The starting design is a 63-residue minibinder with four helices, modelled against phosphoribosyl-dephospho-CoA transferase from Gammaproteobacteria. Its fourth helix lies across strands and loops of the target, with the other helices touching nearby. All structures and binding outcomes here are computed predictions, not measurements.

Target sequence: MYCLGQHKNTKEAPLDILRPHDLLWVDESLSLFHPQGLPEWVSCHWHPALPLVVRRDEDTLSNIPVGIRGSRRCQRAAAWIKQDAIVKVVTPESLIADIAALQRSPFAHYSPILTLIQLHRDLSAWRWGITGSCGYALATGIDVMHQDSDLDLVIFCPHPVLPSIYHSLSQRLQQFSCRVDVQIETPFGAFALNEWLRDGCAMLKTSRGPRLTDNPWHPLQETP

Starting binder: MNMKEDEEAVEILKEKVIETKENGEEVSDQKSEELMKDYFGEDGLEPGDDDVFFFMLSELSKV

The binder's acidic D43, E46, D50 and D51 meet arginine and lysine side chains on the target, while its F54 and F55 rest around target A78 and P210, respectively. Helix 1 touches target M203, and helix 2 reaches the target loop from H34 to P39.

Is D51H predicted to raise affinity? No, predicted affinity falls sharply. In helix 4, D51 forms salt bridges with target R56 and K205 and lies against target H21. Histidine gives up the negative charge that suits this basic site, a likely cause, although the mutant cannot be placed reliably enough to read its contacts.

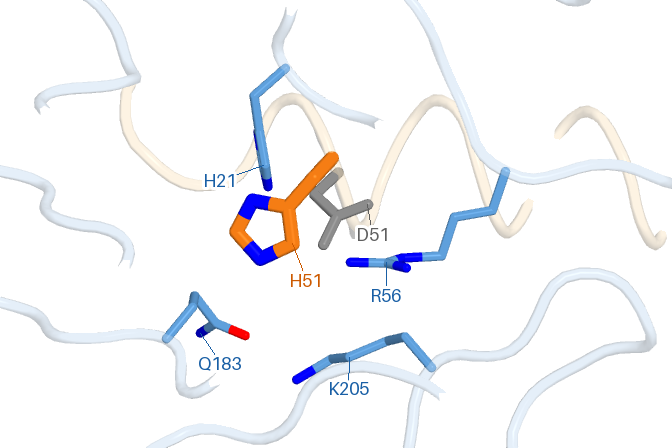
D51H, with the old side chain in gray, the new one in orange, and target H21, R56, Q183 and K205 in blue. These views use one predicted model apiece and draw its polar contacts as dashes; the text follows the consensus of the predictions, so the two can differ.

Is the D6F version a better binder than the starting design? Yes, it is predicted to be far better. D6, in helix 1, has no steady partner, whereas phenylalanine settles against target M203 and P210. The binder also shifts, bringing its M3 onto target P210 and L212 and its D49 into a salt bridge with target K205. Covering this nonpolar patch probably explains the gain, and D6F is carried forward.

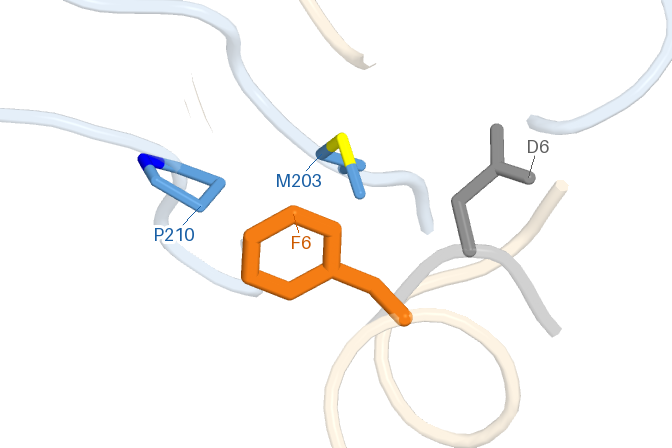
D6F beside target M203 and P210.

Where does Q30E/P47D stand relative to the best design so far? Level with it in predicted binding, so neither mutation is kept. In helix 2, E30 still touches target P39 but lacks the glutamine's hydrogen bond to the target E40 backbone. Loop residue 47 leaves target R73 and only grazes target D152 and D181. A salt bridge from binder D43 to target R73 may compensate.

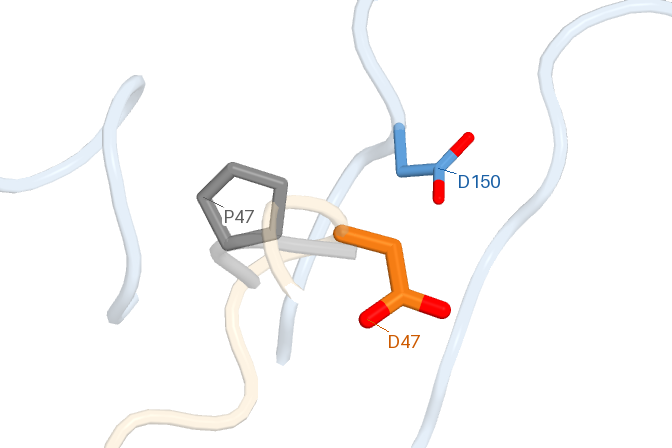
P47D near target D150, with the old binder laid onto the new pose.

Does P47A/D49N improve affinity? No, computed affinity is about unchanged. In the loop before helix 4, A47 trades contact with target R73 for a backbone hydrogen bond to target R69, and N49 loses the salt bridge to target K205. Binder K37 and E42 now reach target C74, so gains and losses may cancel. The pair is set aside.

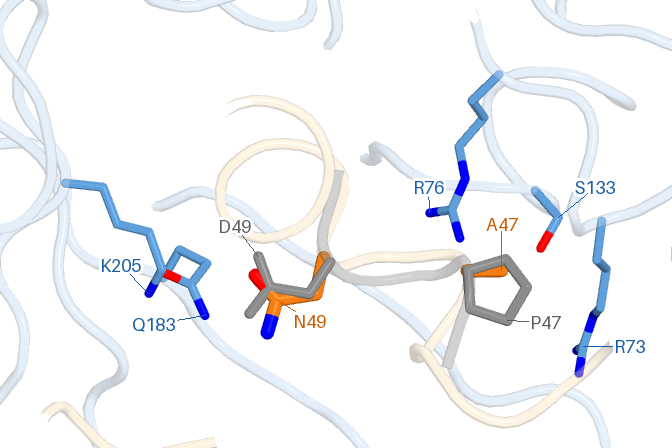
P47A/D49N among target R73, R76, S133, Q183 and K205.

Does N2R/M3E make a better binder than the best design so far? No, a much poorer one is predicted. M3, in helix 1, lies across target M203, P210, R211 and L212, while glutamate merely brushes target E195 and M203. Position 2 has little contact before or after. Putting a charge on a largely nonpolar patch seems the likelier culprit, though this round does not separate the mutations.

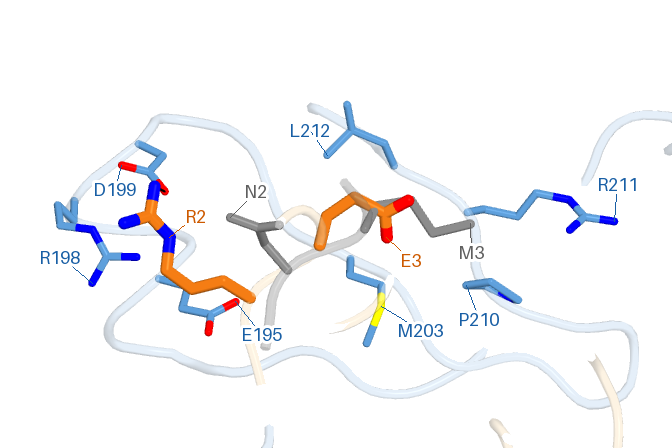
N2R/M3E with target E195, M203, P210, R211 and L212.

Where does D29Q/G48E rank against the best design so far? Ahead in predicted binding, and both mutations are kept. D29, in helix 2, hardly reaches target H34. The longer, neutral glutamine rests on target P39, A77 and A78, hydrogen bonds to the backbones of target G37 and A78, and pairs its own backbone with that of target Q36. In the loop, where glycine had no steady contact, E48 forms a salt bridge with target R73 but sits near the like charge of target D150. Either mutation, or both, could supply the gain.

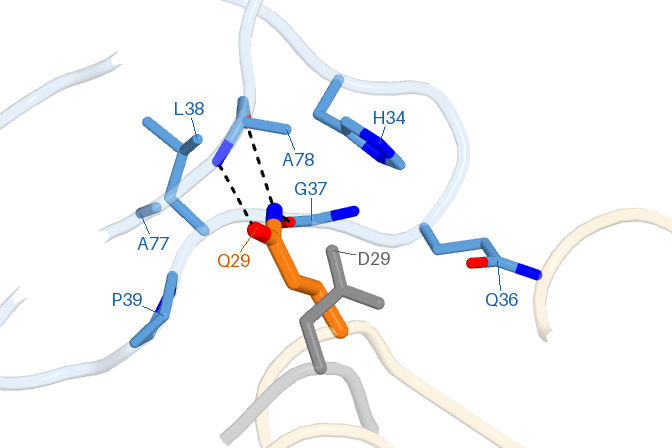
D29Q with the target's H34 to P39 loop, A77 and A78.

Is M3F/E48D a gain in affinity? No, modelled affinity stays about the same, and the pair is dropped. F3 covers the same target residues as methionine, suggesting that either hydrophobic side chain can serve. D48 remains acidic and exchanges the salt bridge to target R73 for a backbone hydrogen bond to target R76.

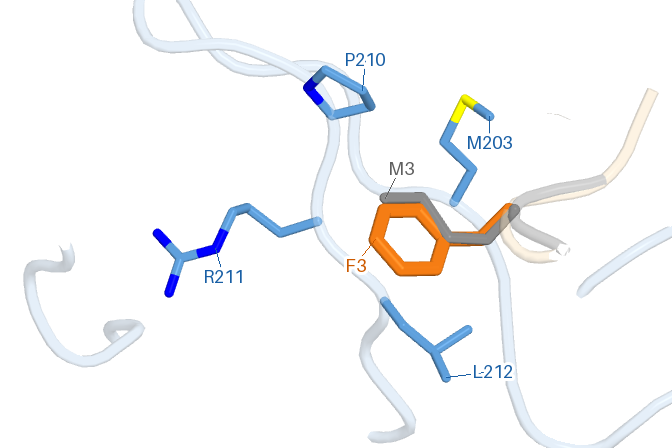
M3F against target M203, P210, R211 and L212.

Is the M3W/D51Y version the better binder? No, it is predicted to be poorer than the best design so far. W3 keeps methionine's partners. Y51 adds hydrogen bonds to the backbones of target T206 and G209 but loses the salt bridge to target R56. Binder F6 also leaves target M203, and binder F55 leaves target R56. Lost charge, crowding by the larger rings, or both may be responsible.

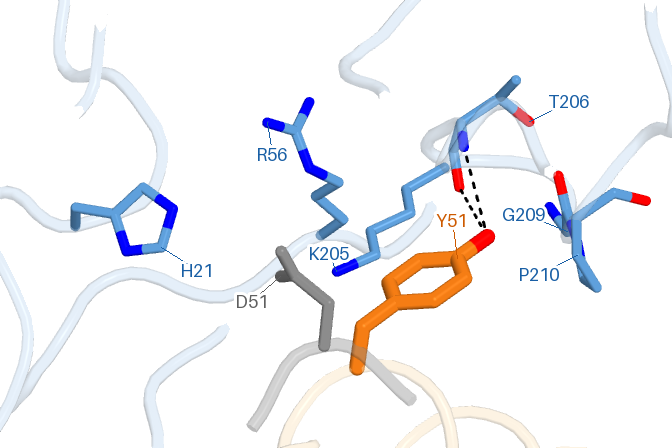
D51Y among target H21, R56, K205, T206, G209 and P210.

How does S28D compare with the best design so far? The two are level in the prediction. This loop position only skims target Q36 with either side chain, which probably leaves the new charge little to do. Serine stays after this round.

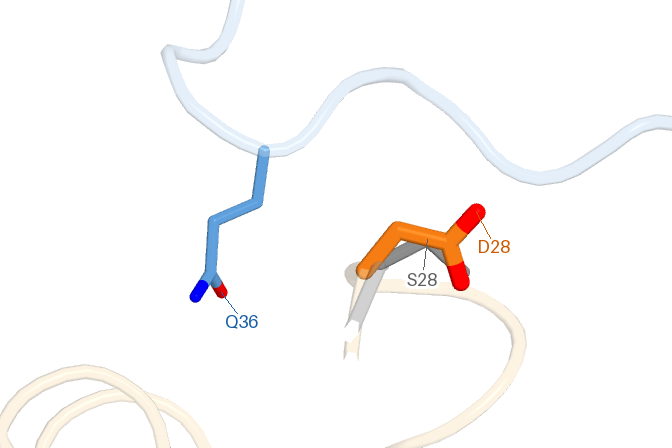
S28D beside target Q36.

Does M3S/F53Q strengthen binding? No, it lowers predicted affinity. The small, polar S3 retains target M203 but no longer reaches target P210, R211 or L212. In helix 4, Q53 lies against target R76 as phenylalanine does, while the neighbouring F54 loses target A78. Reduced hydrophobic packing is a plausible cause, and both mutations may contribute.

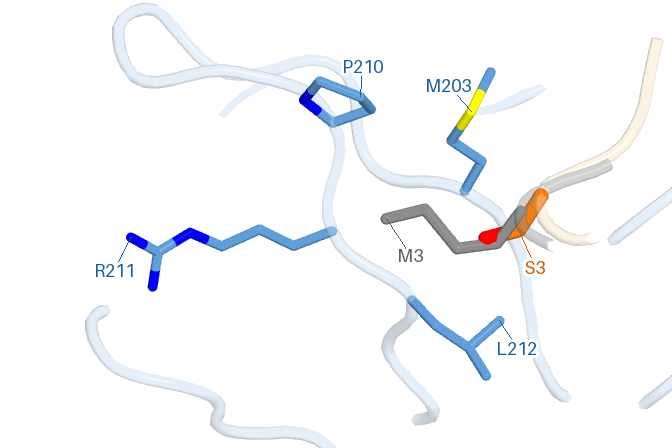
M3S with target M203, P210, R211 and L212.

Is S28D/E48V a better binder than the best design so far? Yes, it is predicted to be better, and both mutations are carried forward. D28 still only skims target Q36, and since S28D alone makes no clear difference, E48V is the likely source. Valine gives up the salt bridge to target R73, but backbone hydrogen bonds now join it to target R73 and R76. Removing a negative charge near target D150 may help the loop settle. Binder E33 also gains contact with target W41, and binder E42 a salt bridge with target R72.

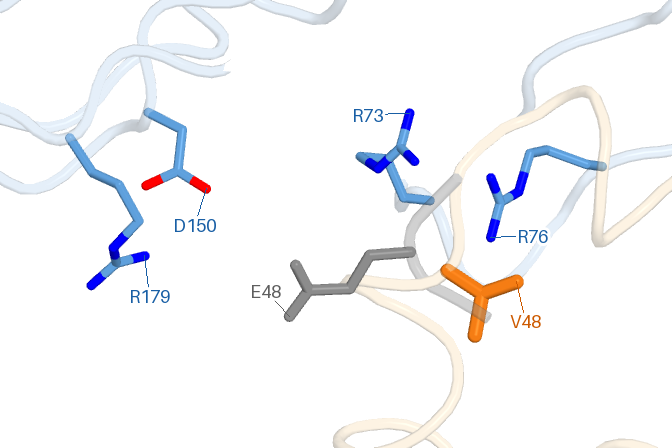
E48V among target R73, R76, D150 and R179.

Where does F6Y/E46A stand? Level with the best design so far in computed binding, so it is not kept. Tyrosine covers target M203 and P210 as phenylalanine does. In helix 3, A46 still touches target R73 but loses its backbone hydrogen bond there and the salt bridge to target R72, suggesting that these bonds are dispensable.

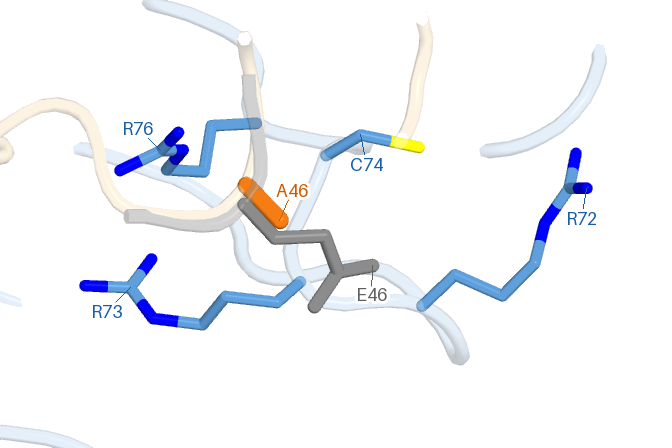
E46A with target R72, R73, C74 and R76.

Does F6L increase affinity? No, expected affinity is essentially unchanged, and F6 stays. Leucine holds target P210 while losing target M203. With phenylalanine, tyrosine and leucine all serving, and aspartate far behind, this position appears to need a sizeable nonpolar surface, aromatic or not.

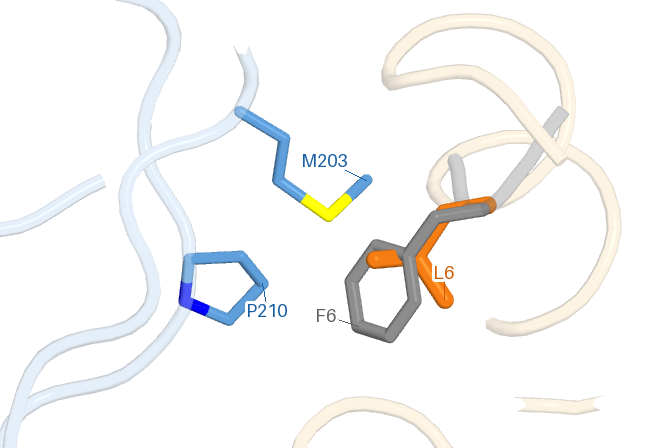
F6L beside target M203 and P210.

Does E42W/V48Y bind better than the best design so far? No, it is predicted to bind less well. In helix 3, W42 loses the salt bridge to target R72 and most of its contact with target C74. Y48 keeps the backbone hydrogen bond to target R76 but not the one to target R73. Bulky rings may fit poorly along this basic loop, though neither mutation can be blamed alone.

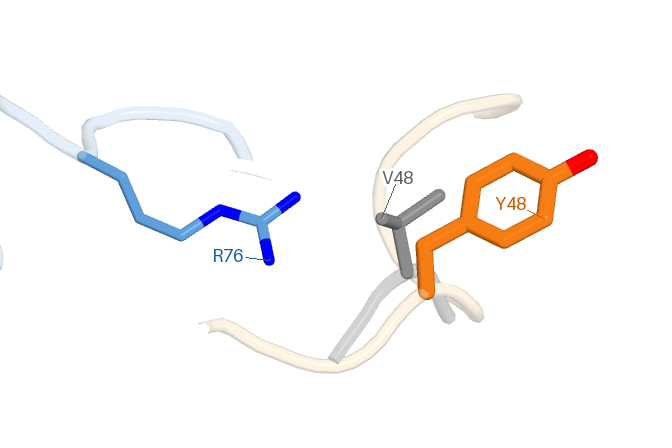
V48Y beside target R76.

Where does F6L/K37L fall relative to the best design so far? Level again in the prediction, and neither mutation is retained. L6 once more touches only target P210. In helix 2, L37 makes fainter contact with target C74 than lysine does, at no apparent cost.

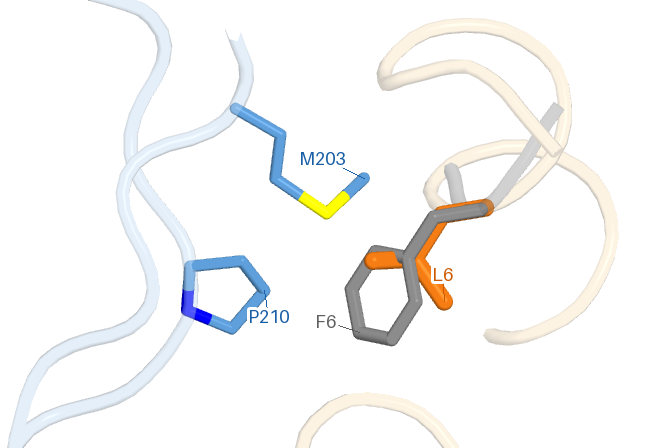
F6L, from the F6L/K37L variant, with target M203 and P210.

Is K37I an affinity-raising mutation? No, modelled affinity is about the same, so K37 remains. Isoleucine rests against target C74 just as lysine does, which suggests that the positive charge matters little here.

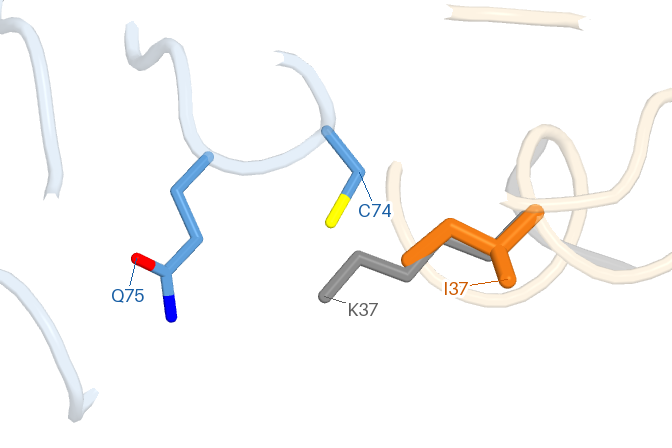
K37I beside target C74 and Q75.

Is the N2D/V48M version better than the best design so far? No, they are predicted to be on par, and the pair is not adopted. D2, like asparagine, sits at the fringe of target E195 and M203. M48 preserves the backbone hydrogen bonds to target R73 and R76, so valine's particular shape seems unnecessary.

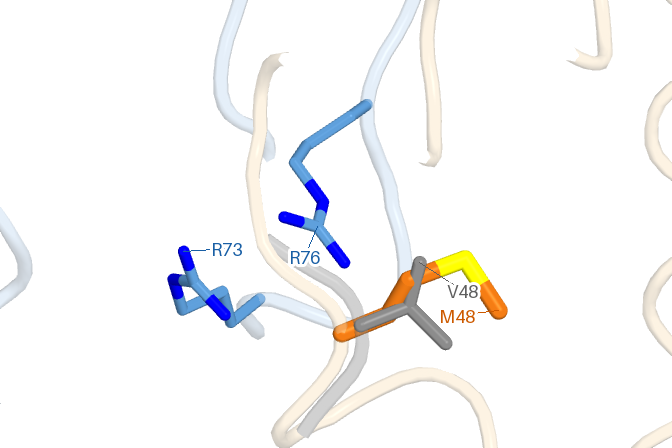
V48M with target R73 and R76.

The best design overall is D6F/S28D/D29Q/G48V, which has a confidently modelled interface and is predicted to bind far better than the start.

Final binder: MNMKEFEEAVEILKEKVIETKENGEEVDQQKSEELMKDYFGEDGLEPVDDDVFFFMLSELSKV

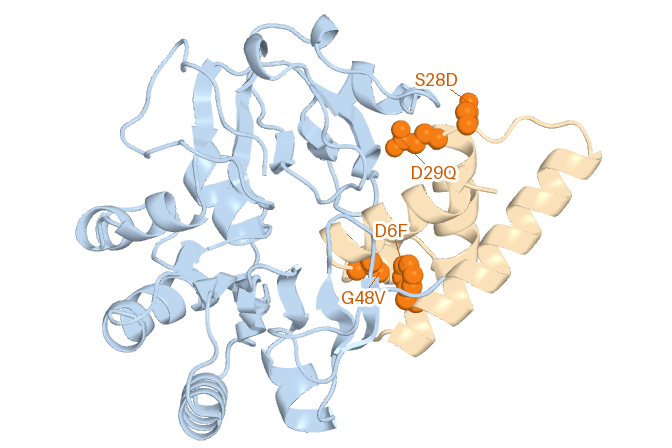
The final complex, with the target in pale blue, the binder in pale orange, and side chains that differ from the start as orange spheres.

For this target, the predictions favor hydrophobic side chains on helix 1 to cover target M203, P210 and L212: methionine or phenylalanine at binder position 3, and phenylalanine, tyrosine or leucine at 6. On helix 4, they favor aspartate at 51, facing target R56 and K205. Binder D50, F54 and F55 also sit in the interface, but are never varied. The best designs have glutamine at 29, bonding to the target backbone at G37 and A78, and uncharged valine or methionine at 48, with backbone hydrogen bonds to target R73 and R76. They also keep binder E42 paired with target R72. Binder positions 28, 37 and 46 appear tolerant.

The predictions argue against aspartate at binder position 6 and against replacing D51. With less certainty, because the mutations come in pairs, they also disfavor a charged or small polar residue at 3, an acid at 48, and large aromatics placed together at 42 and 48.